Nanobody variants against the BRCT domain of Rhodococcus jostii DNA ligase

A surface that mixes carboxylates with exposed hydrophobic side chains sets a binder two tasks: it must cover the nonpolar groups, and it must leave the charges either in water or with polar partners. This site on the BRCT domain of DNA ligase from Rhodococcus jostii is such a surface, made mostly of helices and loops. The binder is a nanobody (VHH). All structures and binding effects described here are computed, and none is measured.

Target sequence: SIPRNLEGLSIVVTGSLETFSRDQAKEAILIRGGKAAGSVSKKTAFVVVGESPGSKHDKAVELGVPVLDEDGFRRLLEGGPDAVAESGV

Starting nanobody: DVQLVESGGGLVQPGGSLRLSCAASGFSAFWKYMGWFRQAPGKEREFIGSIDEMAKVTFYAVSEKGRFTISRDNSKNTLYLQMNSLRPEDTAVYYCAAEMRDWKLYWRLYWGQGTLVTVSS

Modelled complex:
């Protein structure tokens, strides 16, 4: 069974991913308990950025929402938010 | 260490122009995203515009349409913001931000310390 390691997390996927269709990415989030949101807000946990992501990438940076590439998204799906936590600088 | 350092801020009269620079230095010279943001006293940080690593695609906040131009020089790892027709409401600390791929295969966000632009007669 698939763990619900994204329970309660709002995730935005923007741009084109290489190995996930838009629907596949949405389903991957939903079956793990997350919400596949259409817009970025301060409550968004992560924004996943593919190719040509548009203004949602800018909004994520503006609001300080963590940004992941597709590899980061895979890590998030496998291990939940702790798997992608940033190290200190 | 990675650093972003803004420069070029100062006092300018309404209608004037300034060109801001953001010099990037550090272990990785490649960035996928660079953008300019600003924060006026008592306001939230707001987006001005951004540019991708190919320097071909730019996005601008609607409110800044036609007055501001973003460019980058990858050979110098420098981002520029040309600001024209400045107004008192453009007074703010201007920040650059960049995302660089780190060894953990995700994009790490870096911010500069900011440069103050004051538009006043």
């Amino acid at each position: 069974s698939i763990p619900r390691n994204l329970e309660g997390l709002s995730i935005v996927v923007t741009g084109s991913l290489e190995t996930f269709s838009r629907d596949q990415a949405k389903e991957a989030i939903l079956i793990r308990g997350g919400k596949a949101a259409g817009s970025v807000s301060k409550k968004t946990a992560f924004v996943v950025v593919g190719e040509s992501p548009g203004s949602k990438h800018d909004k994520a940076v503006e609001l300080g929402v963590p940004v992941l590439d597709e590899d980061g998204f895979r890590r998030l799906l496998e291990g939940g938010p702790d798997a992608v936590a940033e190290s200190g600088v | 260490d990675v650093q972003l350092v803004e420069s070029g801020g100062g006092l300018v009269q309404p209608g004037g122009s300034l060109r801001l620079s953001c010099a990037a230095s550090g272990f990785s010279a490649f960035w996928k995203y660079m953008g300019w943001f600003r924060q006026a006293p008592g306001k939230e940080r707001e987006f001005i515009g951004s540019i991708d690593e190919m320097a071909k695609v730019t996005f601008y906040a609607v409110s800044e349409k036609g007055r501001f131009t973003i460019s980058r020089d990858n050979s110098k790892n420098t981002l520029y913001l040309q600001m024209n027709s400045l107004r008192p409401e453009d007074t703010a600390v201007y920040y650059c931000a960049a995302e660089m791929r780190d060894w953990k295969l995700y994009w790490r966000l870096y911010w500069g310390q900011g440069t103050l632009v004051t538009v006043s007669s």

Numbering is sequential along each chain and follows no antibody scheme. Target residues are marked as such, and all others belong to the nanobody.

The first design combines R108A and L109M in CDR3. R108 only grazes target E86, S87 and G88, while L109 rests against target V61, on a helix. The pair comes out far behind the start in the prediction and is not kept. No reliable pose emerges, so there are no new contacts to read, and the loss cannot be assigned to either mutation.

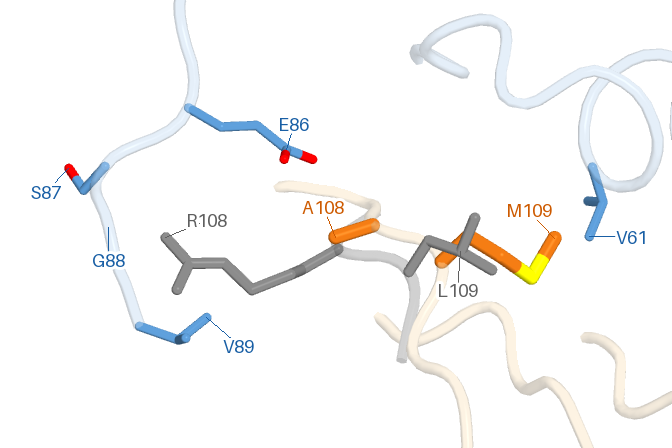
R108A and L109M are overlaid on the earlier pose near target V61 and E86 to V89, with old side chains gray, new ones orange and target residues blue. Here and below, any dashes link polar atoms that lie close in one sampled model; the text goes by what most predictions agree on, which may be fewer bonds.

R108K alone changes the arginine that skims target E86 to G88. It is predicted to be about neutral, and the start remains the best design so far. The lysine makes only a glancing contact with target V89, which suggests that the arginine's guanidinium group contributes little here.

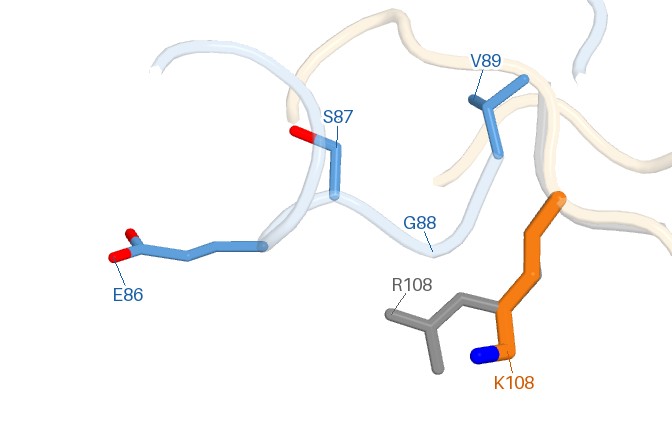
R108K is shown with target E86, S87, G88 and V89.

The next design pairs R108K with F59H in CDR2, where the phenylalanine lightly brushes target D58. This is a better predicted binder than the start, and both mutations are carried forward. H59 hydrogen-bonds to target D58 and lies against target G54 and S55, while K108 has no persistent contact. Elsewhere, L105 meets target D71, and W107 gains a backbone-to-backbone hydrogen bond with target V67. Since R108K alone is neutral, F59H is the likely source of the gain: histidine keeps a flat ring and adds a donor for the carboxylate.

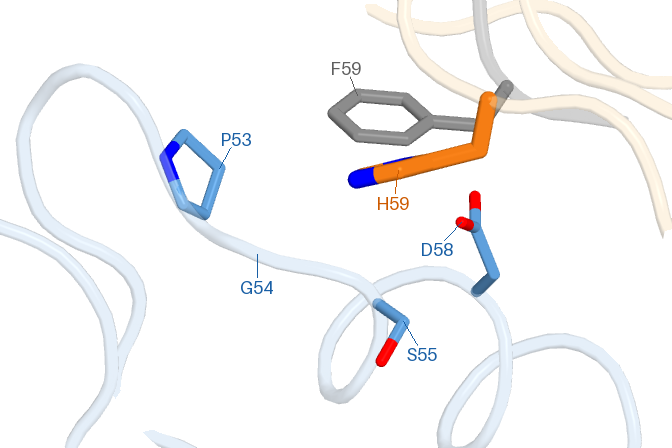
F59H is shown with target P53, G54, S55 and D58.

S50T adds a methyl group to a CDR2 serine that also hydrogen-bonds to target D58. By the score, the result is far inferior to the best design so far, and the nanobody cannot be placed with confidence. Threonine retains a hydroxyl, so its branch may crowd the site or turn that hydroxyl away from the aspartate.

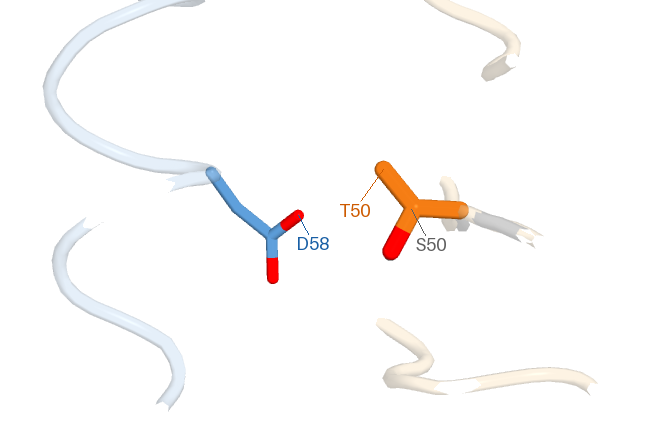
S50T is overlaid on the earlier pose beside target D58.

S50K replaces the same partner of target D58 with a long, positively charged side chain. The mutation is predicted to be strongly deleterious, with no dependable model of the complex. A salt bridge is plausible on paper, but lysine probably cannot fit where serine does, in keeping with the threonine result.

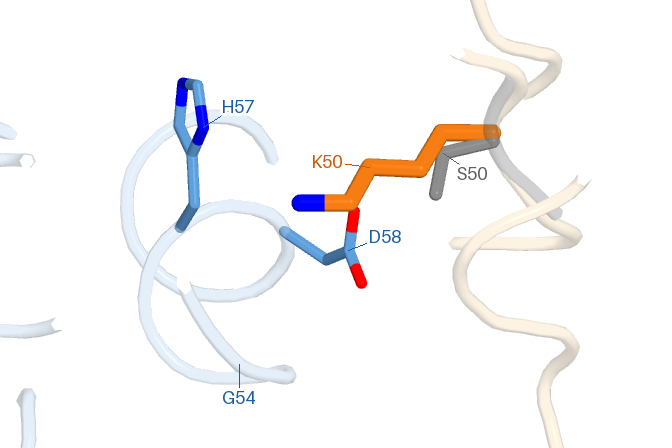
S50K is overlaid on the earlier pose with target G54, H57 and D58.

E99D and L105V shorten two CDR3 side chains. E99 touches and hydrogen-bonds to target H57, and L105 lies against target D71 and G72. The design comes out behind in the prediction and is set aside. D99 keeps the hydrogen bond, and V105 contacts target D71 and R75. Framework F47 gains a backbone hydrogen bond to target E62, but W107 loses its backbone bond with target V67. The shorter residues may shift how CDR3 sits, although their effects are not separated here.

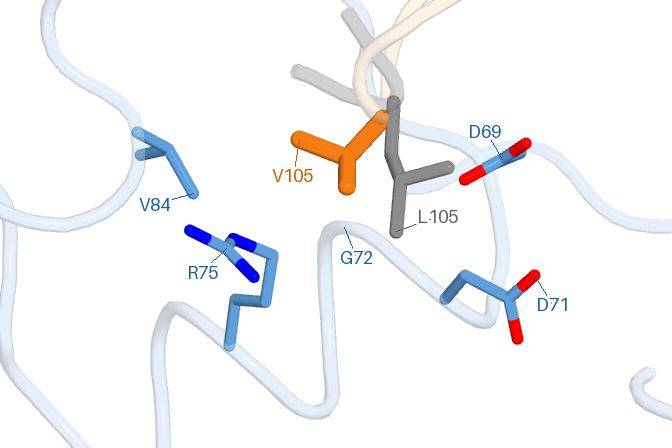
L105V is shown with target D69, D71, G72, R75 and V84.

At the base of CDR3, A97F puts an aromatic ring in place of a methyl group that only just reaches target V61. The variant is a much poorer predicted binder, and its position on the target is unresolved. Alanine's light contact need not mean spare room, and the ring may collide with the target or with the nanobody itself.

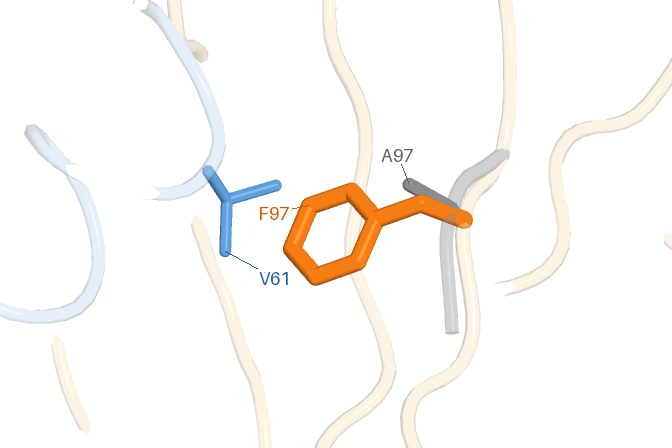
A97F is overlaid on the earlier pose next to target V61.

W107K changes the CDR3 tryptophan that lies against target V67 and D69 and shares a backbone hydrogen bond with that valine. It falls far behind the best design so far in the prediction, without a trustworthy pose. Lysine could in principle pair with target D69, but it lacks the broad indole surface that probably holds this stretch of backbone against the target loop.

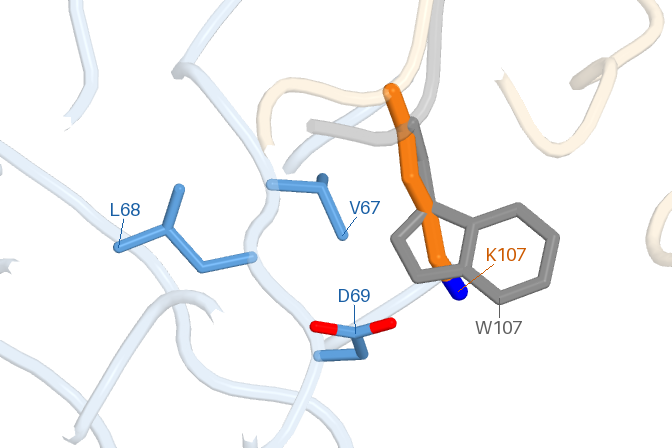
W107K is shown with target V67, L68 and D69.

In CDR1, Y33A trims a tyrosine that contacts target H57, D58 and V61 and hydrogen-bonds to the aspartate. The score rates this design as far inferior. No binding arrangement is predicted with confidence, but the likely cost is twofold, since alanine has neither a ring to cover the helix nor a hydroxyl to offer the carboxylate.

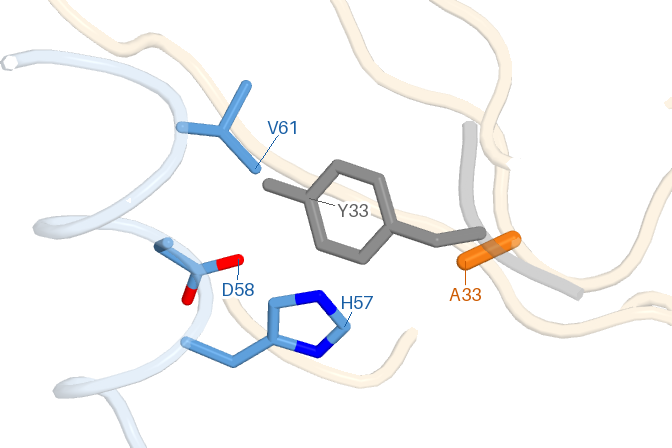
Y33A is overlaid on the earlier pose with target H57, D58 and V61.

E99W comes together with Y106M. E99 is the hydrogen-bond partner of target H57, and Y106, also in CDR3, touches target P66, L68, S87 and G88. The combination is predicted to be highly deleterious and yields no reliable complex. A bulky indole at a polar contact could be responsible, as could the loss of the ring at 106.

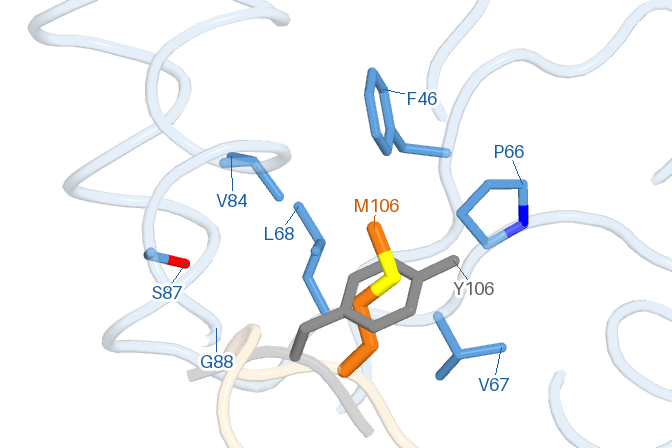
Y106M is shown with target F46, P66, V67, L68, V84, S87 and G88.

Y33T and E99Q alter the residues that hydrogen-bond to target D58 and H57, respectively. This design is a far poorer predicted binder, and its pose is uncertain. Threonine, like alanine, is probably too short to stand in for Y33. That could explain the whole result, so little can be concluded about glutamine at 99.

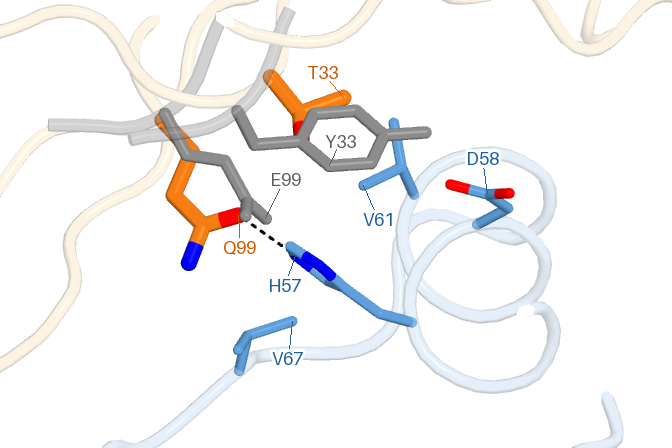
Y33T and E99Q are shown with target H57, D58, V61 and V67.

L109E puts a carboxylate where leucine leans on target V61. It comes out far behind in the prediction, with no convincing placement on the target. In the starting model, Y33, F37, L109 and W111 all gather around that valine, and a charge in such a cluster would probably lose water without gaining a partner.

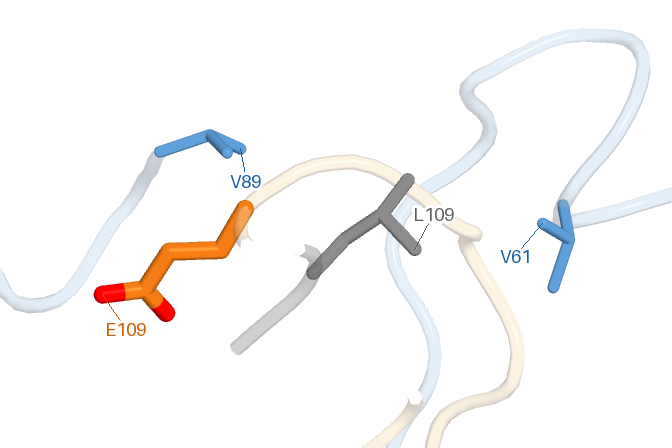
L109E is overlaid on the earlier pose near target V61 and V89.

Another design joins S50T to K104R. S50 hydrogen-bonds to target D58, while K104 in CDR3 touches target S87 and sits near the like charge of target R75. The pair is far inferior by the score, and no clear pose is found. S50T alone is enough for a loss of this size, which leaves the effect of K104R unknown.

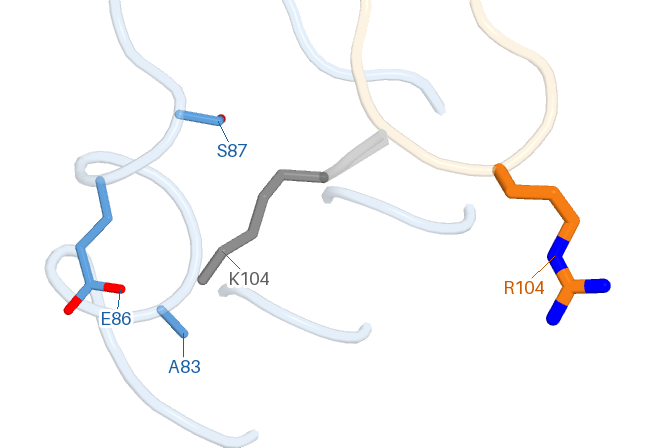
K104R is overlaid on the earlier pose with target A83, E86 and S87.

L105F and Y106F place adjacent phenylalanines in CDR3. The leucine contacts target D71 and G72, and the tyrosine contacts target P66, L68, S87 and G88. The design comes out ahead in the prediction and becomes the best design so far, with both mutations retained. F105 spreads over target D71, G72 and R75 and forms a backbone-to-backbone hydrogen bond with target D69. F106 settles against target L68 and V84. A flat ring may suit the helix surface left open by glycine, and removing the hydroxyl may suit the aliphatic neighbors, but neither mutation is tested alone.

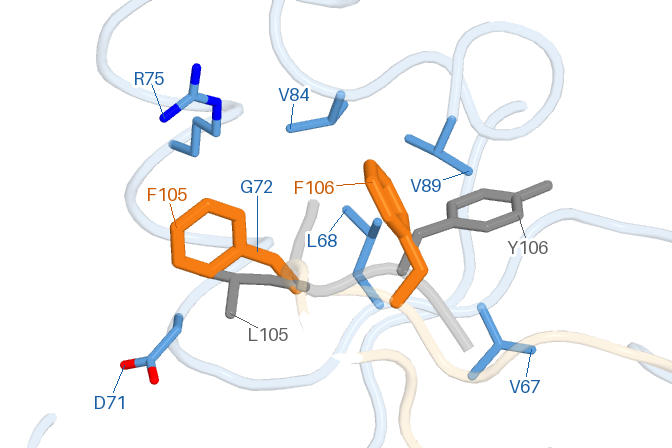
L105F and Y106F are shown with target V67, L68, D71, G72, R75, V84 and V89.

On this background, E99I is combined with L109Y. E99 now touches target V61 and V67 while still hydrogen-bonding to target H57, and L109 remains against target V61. Predicted binding is much poorer, and the complex cannot be modelled reliably. Isoleucine cannot supply the side-chain hydrogen bond, and tyrosine may overfill the space beside target V61; either could matter.

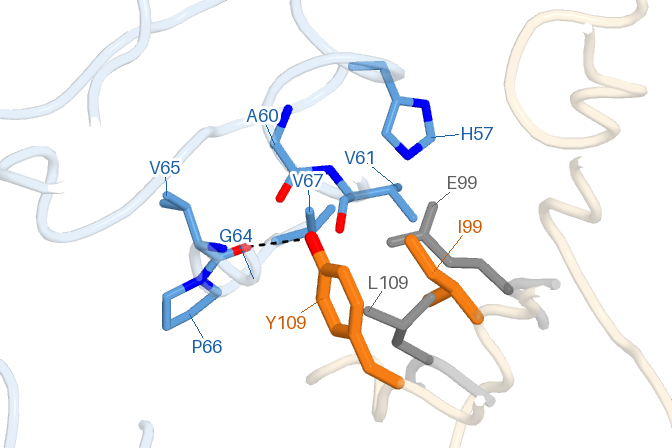
E99I and L109Y are shown with target H57, A60, V61 and G64 to V67.

E99D by itself keeps the charge but removes one methylene from the residue that meets target H57, V61 and V67. It is predicted to be strongly deleterious. D99 still hydrogen-bonds to the histidine but no longer rests against the valines, and W107 loses its contacts with target V49 and H57. Glutamate's length thus seems to matter for the surrounding packing, which agrees with the disturbance of W107 in the earlier design containing D99.

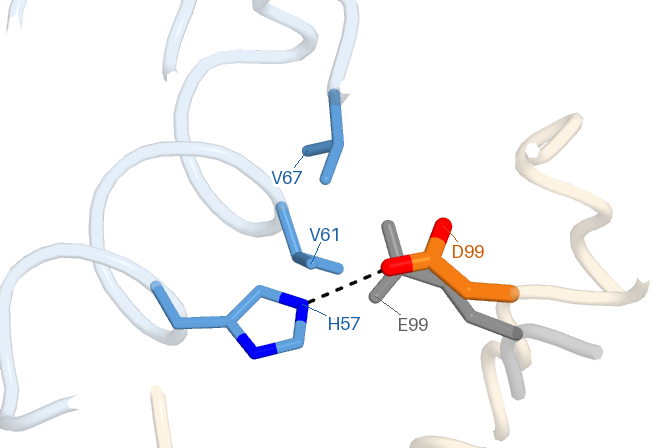
E99D is shown with target H57, V61 and V67.

T58Q changes a CDR2 threonine that has no lasting contact with the target. The design is superior by the score, and the mutation is carried forward. Q58 makes only faint contact with target P53, while F105 loses its contact with target D71. These changes do not explain the gain.

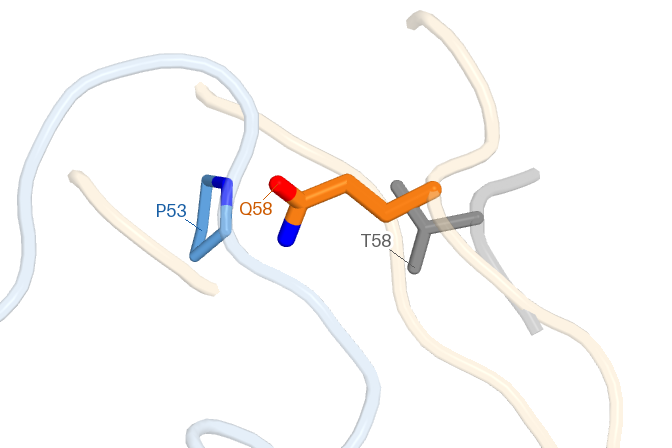
T58Q is shown beside target P53.

S50N is paired with W107A. S50 hydrogen-bonds to target D58, and W107 lies against target V49, H57 and V67, with its backbone bonded to that of target V67. The prediction puts this design far behind and offers no secure pose. Enlarging residue 50 and removing the indole both echo earlier losses, although their shares here are unknown.

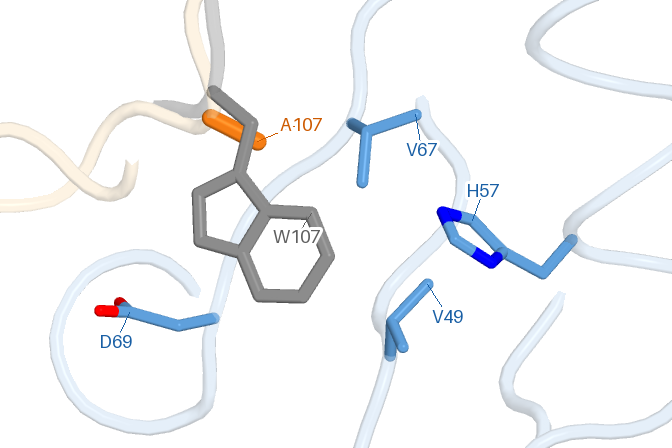
W107A is shown with target V49, H57, V67 and D69.

A97L and F105V enlarge the alanine at the edge of target V61 and shrink the residue covering target G72 and R75. The variant is a much poorer predicted binder than the best design so far, and its placement is again unclear. Leucine may crowd position 97, as phenylalanine appears to, and valine may cover too little of the target helix. The two effects cannot be told apart.

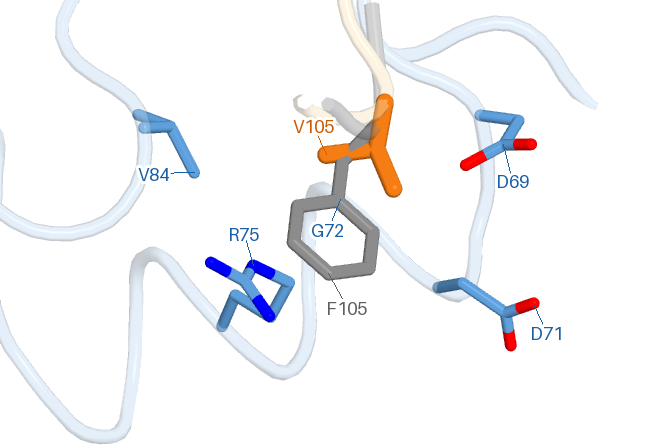
F105V is shown with target D69, D71, G72, R75 and V84.

The best design overall carries T58Q, F59H, L105F, Y106F and R108K. It is a far better predicted binder than the start, and its interface is modelled with moderate confidence.

Final nanobody: DVQLVESGGGLVQPGGSLRLSCAASGFSAFWKYMGWFRQAPGKEREFIGSIDEMAKVQHYAVSEKGRFTISRDNSKNTLYLQMNSLRPEDTAVYYCAAEMRDWKFFWKLYWGQGTLVTVSS

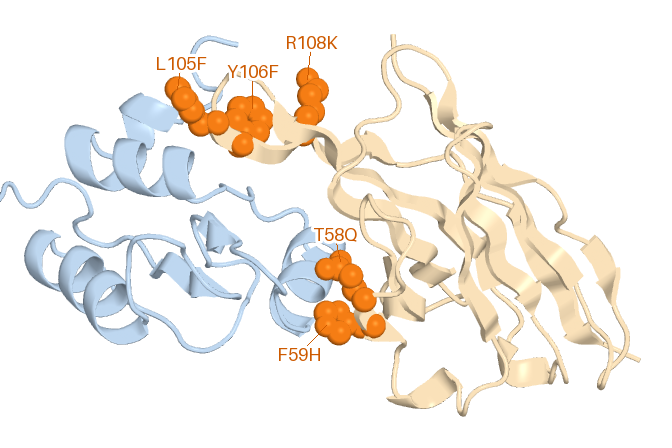
The whole final complex is shown with the target pale blue, the nanobody pale orange and the side chains that differ from the start as orange spheres.

Against this target, the predictions favor well-fitted hydrogen-bond donors around target D58: tyrosine at 33, a small serine at 50 and histidine at 59, which in the final model also bonds to the backbone of target P53. Around target V61 they favor a nonpolar enclosure of Y33, F37, L109 and W111, with a small alanine at 97. Glutamate at 99 has the reach to bond to target H57 while touching target V61 and V67, and tryptophan at 107 combines broad packing with a backbone bond to target V67. R101 forms salt bridges with target D69 and D71, although it is never varied, and neither are the framework contacts F37, F47 and W111.

Phenylalanines at 105 and 106 are favored as a pair, ending against target G72 and R75 and target E86, respectively. Glutamine at 58 is favored for no clear reason, and lysine or arginine serves at 108. The predictions argue against enlarging residues 50 or 97, shortening 99, removing the rings at 33 or 107, and placing a charge at 107 or 109. On this acidic surface, fit appears to count for more than added positive charge.